# Shaping a minibinder for a bacterial HAD family hydrolase

The target is a bacterial hydrolase of the haloacid dehalogenase (HAD) family, or possibly one domain of it. Its site combines a loop around Glu121 and Gly122, a strand carrying Val134 and Phe135, and helical surfaces that include Ile125, Asp140 and the stretch from Leu149 to Thr154.

Target sequence: MMITILRPGQEPLEFDFILIDFEGTLASDRRIHPKAKDKINLLSKRTKIYILTKGEKERVEEALRRVKAEIIYLREGEASKQKLDLLLNVGASRAVVVGNGIDDVPLMKEAGFRMAIIGKEGTSIELIQTADIVFTNIVDALDFLLKPLRQKATLGL

The binder has 64 residues and two helices, and starts as: HASSAEERRYIRRYVRRLRREARELLRAIKRMLAQGVKSPRDKRRLRRLIQTYLVLLRLIKRLS

This is the structural model for those sequences.
Amino acid sequence: MMITILRPGQEPLEFDFILIDFEGTLASDRRIHPKAKDKINLLSKRTKIYILTKGEKERVEEALRRVKAEIIYLREGEASKQKLDLLLNVGASRAVVVGNGIDDVPLMKEAGFRMAIIGKEGTSIELIQTADIVFTNIVDALDFLLKPLRQKATLGL
Amino acid sequence: HASSAEERRYIRRYVRRLRREARELLRAIKRMLAQGVKSPRDKRRLRRLIQTYLVLLRLIKRLS
Repeated sequence: MMITILRPGQEPLEFDFILIDFEGTLASDRRIHPKAKDKINLLSKRTKIYILTKGEKERVEEALRRVKAEIIYLREGEASKQKLDLLLNVGASRAVVVGNGIDDVPLMKEAGFRMAIIGKEGTSIELIQTADIVFTNIVDALDFLLKPLRQKATLGL
Repeated sequence: HASSAEERRYIRRYVRRLRREARELLRAIKRMLAQGVKSPRDKRRLRRLIQTYLVLLRLIKRLS
């Protein structure tokens, strides 16, 4: 199945996959907003969702309890390559990527649609410049994917 | 490109959230300057905060 992203005056973009960073993107202080969990589960009805993490397995699984997504555990020192390899393997043009860190720039350059989350510690300038759109919190980013009016409004600017 | 009243209301809300984040970043920058920036790690963090702040200001101006 798939989700669409509307762009004024252009064909809608279509995506089968969403890749979301855990640390600093989906989670803040190792916690996930309940609304983000709900929105991931709504999106999971039409897409395959991967959550990418360097976190410890038991703690991440607890935080992601009842979240309908596949958890990808990244190896120390290889995170950027692992994220890119996953993207290319699922099909970069069919994937939305959501991130906040410098190790997301290679991934973002290849993704079909790129979303950056501005964190309290700042965010890589290169990431922001590469992204198609930025948000200051994950809930608004996920809402954007669920709401065609917001897509049309922001991508028409 | 023409947009509906609802779309314009959403854009104003979106810009308001960008402005709020810019104010938070500016406060963090001011705190660091007041405390003193001594280590290379602190200098890198301050640079990142300033650069992010400036990018947000440019985006807000473009959308306003």

Below, residues numbered above 100 belong to the target and all others to the binder. Each candidate adds one mutation to the parent sequence, the best design so far, and is compared with it. All structures and binding effects are computed rather than measured, so they may be mistaken.

## Helix 1 and the target's C-terminal end

What does E7W do near the start of helix 1? It is predicted to be strongly deleterious. Glu7 lies against Leu149, Lys152 and Ala153 and forms a salt bridge with Lys152. With tryptophan, the binder has no reliable placement, perhaps because the ring is both uncharged and too bulky here.

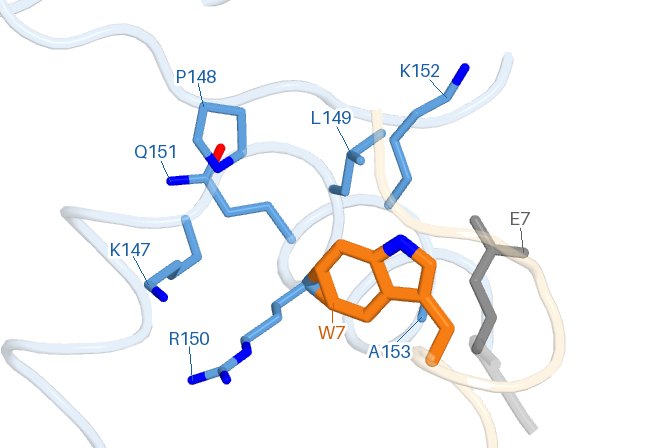
E7W near Leu149, Lys152 and Ala153, with the old side chain in gray, the new one in orange and target residues in blue. Each close-up shows one of several predicted models, with close polar atoms joined by dashes; only those that persist from model to model count as bonds in the text.

How does E6L fare next door? This candidate ranks far worse. Leucine might seem a natural partner for Leu149, and it packs there just as Glu6 does, so the contacts leave the drop unexplained.

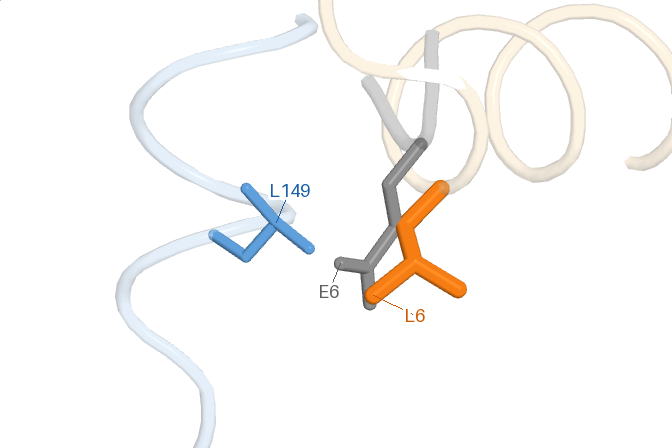
E6L beside the target's Leu149.

What about Y10E, a turn further along? The mutation is computed to be highly unfavorable. Tyr10 rests on Arg150 and Thr154. Glutamate could in principle pair with the arginine, but no dependable complex emerges, suggesting that the ring's broad surface matters more than an opposite charge.

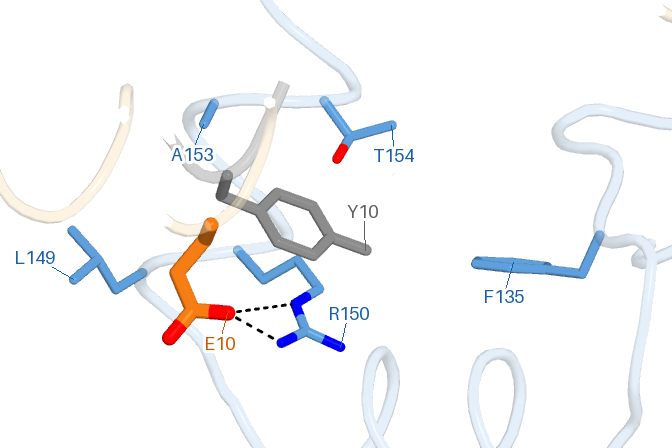
Y10E with Phe135, Arg150 and Thr154.

## Along both helices

On helix 2, what comes of L49N? The candidate is expected to be a weaker binder. Leu49 packs against Glu121, whereas asparagine only grazes Glu121 and Gly122. Even a charged residue has nonpolar carbons, and leucine probably covers them better.

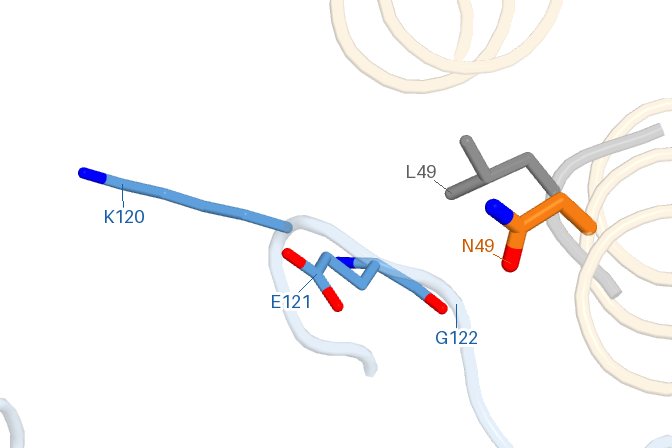
L49N beside Lys120, Glu121 and Gly122.

What happens when R17E reverses a charge on helix 1? It ranks far below the parent sequence. Arg17 lies against Asp140 and forms a salt bridge with it. Glutamate would turn that attraction into repulsion, a likely reason the model cannot settle on a binding mode.

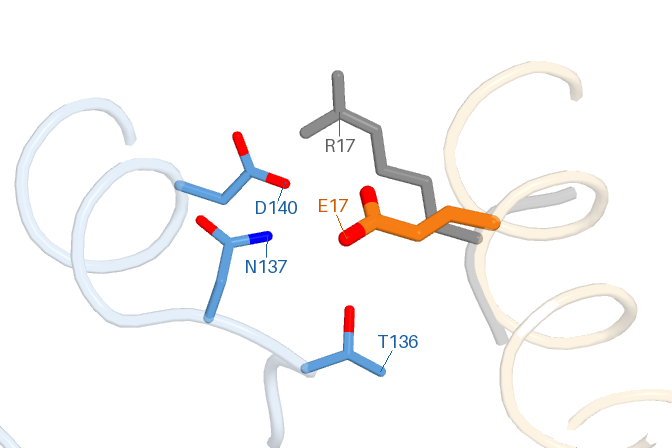
R17E near Thr136, Asn137 and Asp140, with the variant laid onto the earlier design's pose.

And E7D, which keeps the charge? This mutation is predicted to be very deleterious, leaving the binder's position uncertain. Aspartate is a carbon shorter and less suited to helices, so it may fail to reproduce glutamate's fit against Leu149, Lys152 and Ala153.

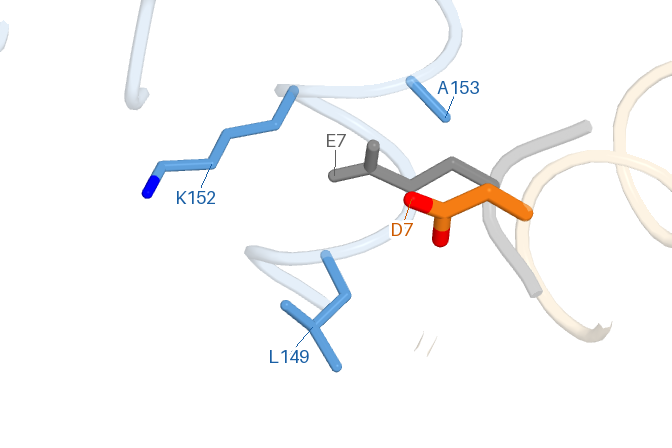
E7D with Leu149, Lys152 and Ala153.

## The N-terminal loop and the target's backbone

What does S3L change in the binder's opening loop? It is predicted to be beneficial, and this candidate becomes the parent sequence. Ser3 has no consistent contact with the target, while leucine brushes Ala153. Elsewhere, Gln51 loses its packing on Ile125. A little extra nonpolar contact may help, though so light a touch hardly explains the gain.

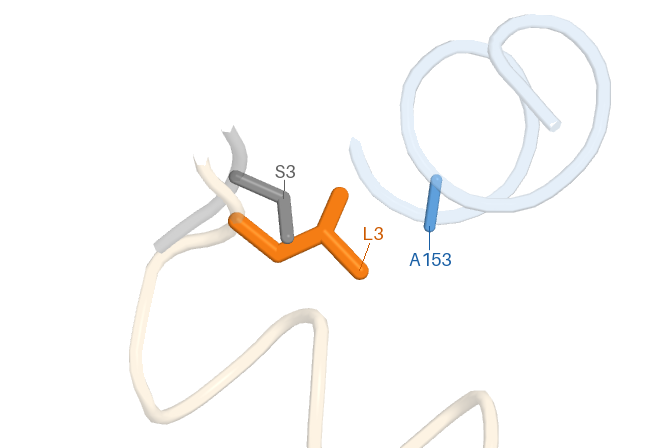
S3L near the target's Ala153.

How does T52V, a swap of similar shapes, turn out? It is computed to be unfavorable. Thr52 sits against Gly122 and hydrogen-bonds to the backbone of Thr123. Valine, which has no hydroxyl, packs on Ile128 instead. Glu21 gains contact with Ile118, but Arg48 loses its hold on Glu121, Gly122 and Thr123, hinting that threonine helps seat helix 2 on this loop.

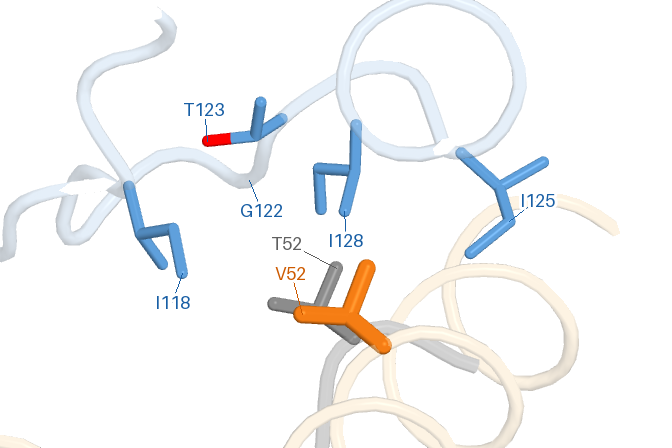
T52V with Gly122, Thr123 and Ile128.

What follows from exchanging rings with Y14H? The result is expected to be a much weaker binder. Tyr14 packs on Phe135 and hydrogen-bonds to the backbone of Val134. With histidine the complex is poorly defined, plausibly because the shorter side chain cannot do both jobs.

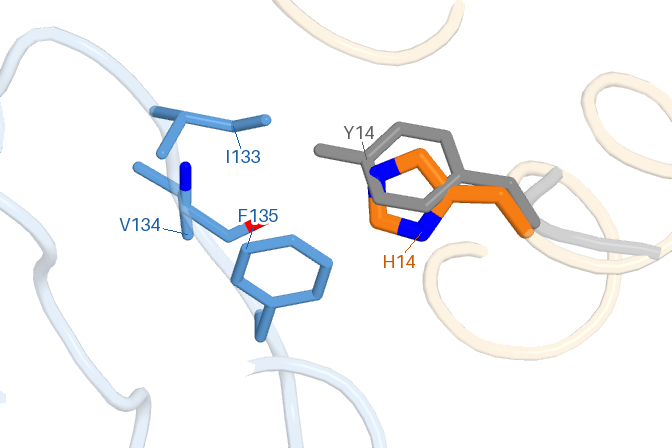
Y14H beside Ile133, Val134 and Phe135.

Where does R48H land? It ranks worse. In the current parent sequence, Arg48 hydrogen-bonds to the backbone of Glu121 and lies along Gly122 and Thr123. Histidine only skims these residues, apparently lacking arginine's reach.

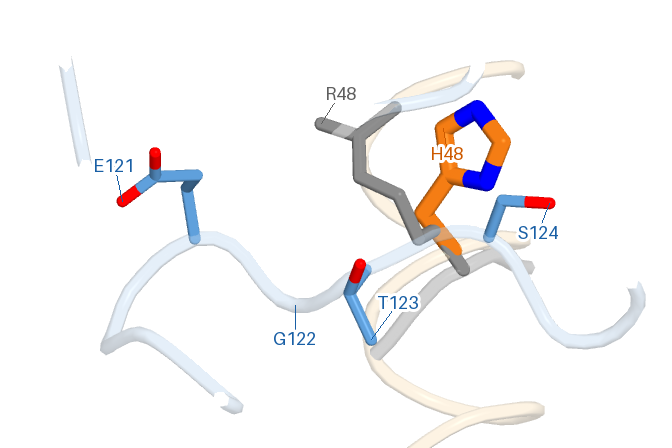
R48H along the loop from Glu121 to Ser124.

## The middle of helix 1

What is the effect of Y10D? It is computed to be strongly unfavorable. Tyrosine's packing on Arg150 and Thr154 gives way to a complex that cannot be modelled with confidence. Both acids now point to the same inference: negative charge is no substitute for the ring.

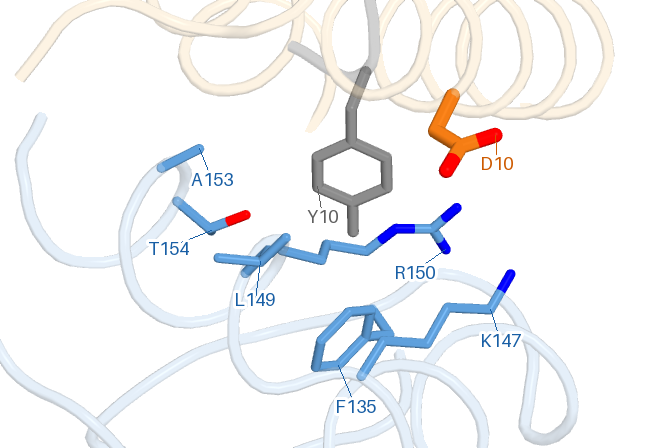
Y10D with Phe135, Arg150 and Thr154.

Further along the helix, how does E21L do? This candidate is expected to be a stronger binder and takes over as the parent sequence, retaining S3L. Glu21 packs on Thr136, and leucine extends that contact to Ile118 and Lys120. Leu25 also meets Lys120, while Leu56 lets go of Ile118. This partly nonpolar patch may prefer an uncharged neighbor.

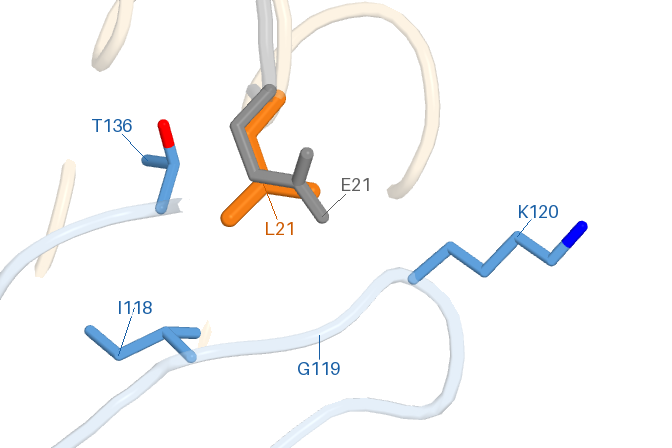
E21L with Ile118, Lys120 and Thr136.

## Helix 2 around Thr123 and Ile125

How does T52V behave with Leu21 in place? It again ranks worse. Valine once more trades Gly122 and the Thr123 hydrogen bond for Ile128, while Leu21 loses contact with Lys120 and Arg48 with Gly122. The same result in a second background supports a role for the hydroxyl.

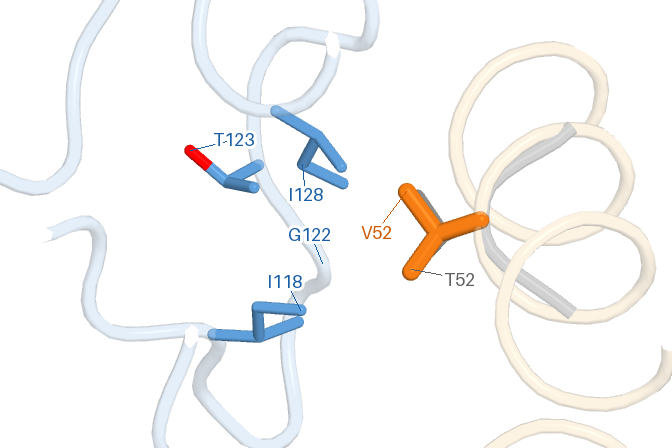
T52V with Ile118, Gly122, Thr123 and Ile128.

What if Q51G removes a side chain altogether? The mutation is predicted to be neutral, and the parent sequence stays. Gln51 now has only marginal contact with Ile125, as does glycine, so there seems little to lose.

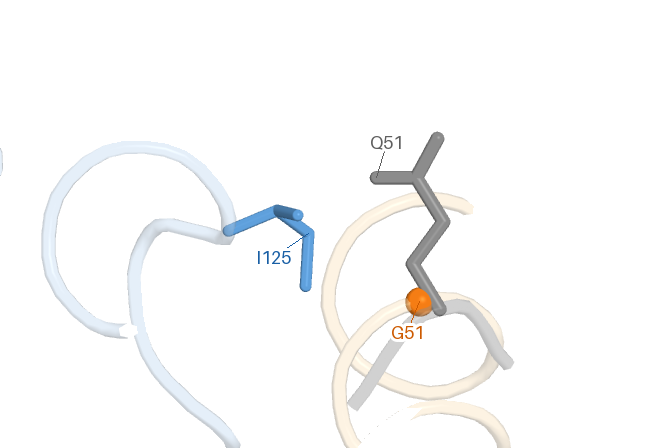
Q51G next to the target's Ile125.

And Q51A at the same position? It ranks about level with the parent sequence and is not kept. Alanine packs on Ile125 more fully than glutamine does, yet without a computed benefit, so this contact appears to count for little.

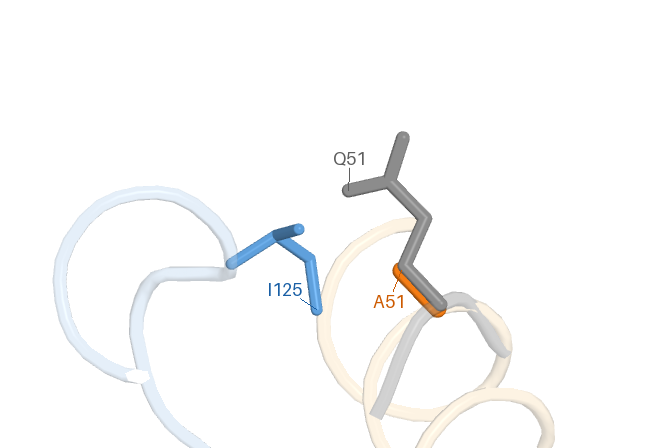
Q51A next to the target's Ile125.

## Across the two-helix face

Back on helix 1, what does E7P bring? It is predicted to be deleterious. In this parent sequence Glu7 packs on Leu149 and Ala153, without the earlier salt bridge. Proline keeps only a faint touch on Ala153, while Glu6 loses Leu149 and Tyr10 loses Thr154. Its rigid ring may shift the start of the helix.

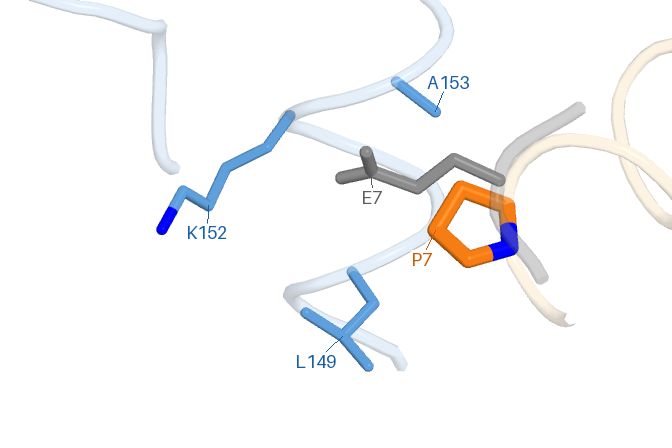
E7P with Leu149, Lys152 and Ala153.

How does L59I compare, late in helix 2? It is computed to be neutral and is not carried forward. Both isomers scarcely reach Val134, so moving the branch point probably changes little at the interface.

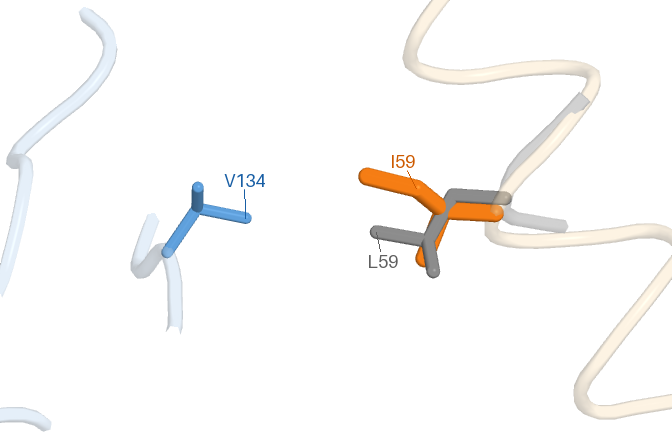
L59I near the target's Val134.

What happens when L21A trims the new leucine? The ranking is essentially unchanged, so Leu21 stays. Alanine retains Thr136 but gives up Ile118 and Lys120. Leu25 also loses Lys120, while Leu56 regains Ile118. The earlier gain may therefore owe more to removing glutamate than to adding leucine's bulk.

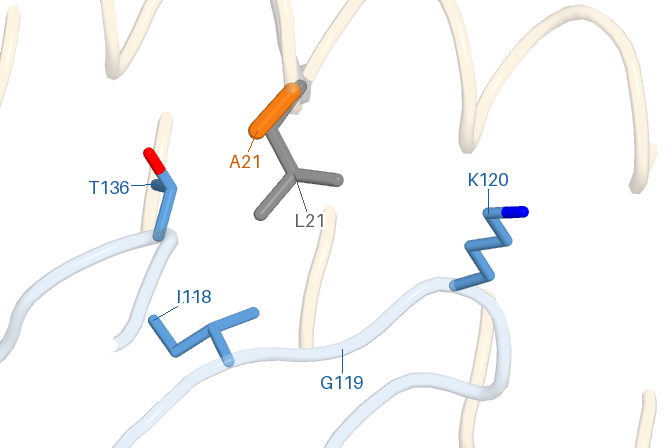
L21A with Ile118, Lys120 and Thr136.

## The whole interface

The best design carries S3L and E21L. It ranks far better than the start, and its interface is predicted with confidence.

Final sequence: HALSAEERRYIRRYVRRLRRLARELLRAIKRMLAQGVKSPRDKRRLRRLIQTYLVLLRLIKRLS

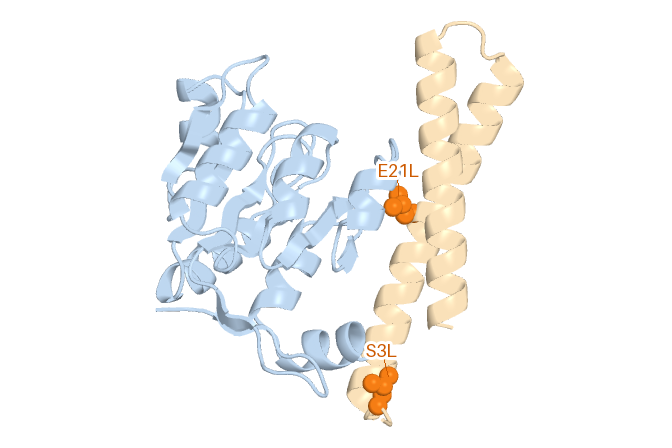
The final complex, with the target in pale blue, the binder in pale orange and the side chains that differ from the start as orange spheres.

On helix 1, the predictions favor Tyr10 against Arg150 and Thr154, Tyr14 spanning Phe135 and the Val134 backbone, and a positive Arg17 opposite Asp140. Glutamate is preferred to every alternative tried at positions 6 and 7, beside Leu149. Position 21 does better with a nonpolar side chain, leucine or alanine, and leucine beats serine at position 3.

On helix 2, they favor side chains that fit the loop from Glu121 to Thr123: a long Arg48 and a hydroxyl-bearing Thr52 for backbone hydrogen bonds, with a nonpolar Leu49 against Glu121. Positions 51 and 59 tolerate the changes tried.

The mutations to avoid, by these predictions, are acids at positions 10 and 17, histidine at 14 or 48, leucine at 6, and tryptophan, aspartate or proline at 7, along with asparagine at 49 and valine at 52.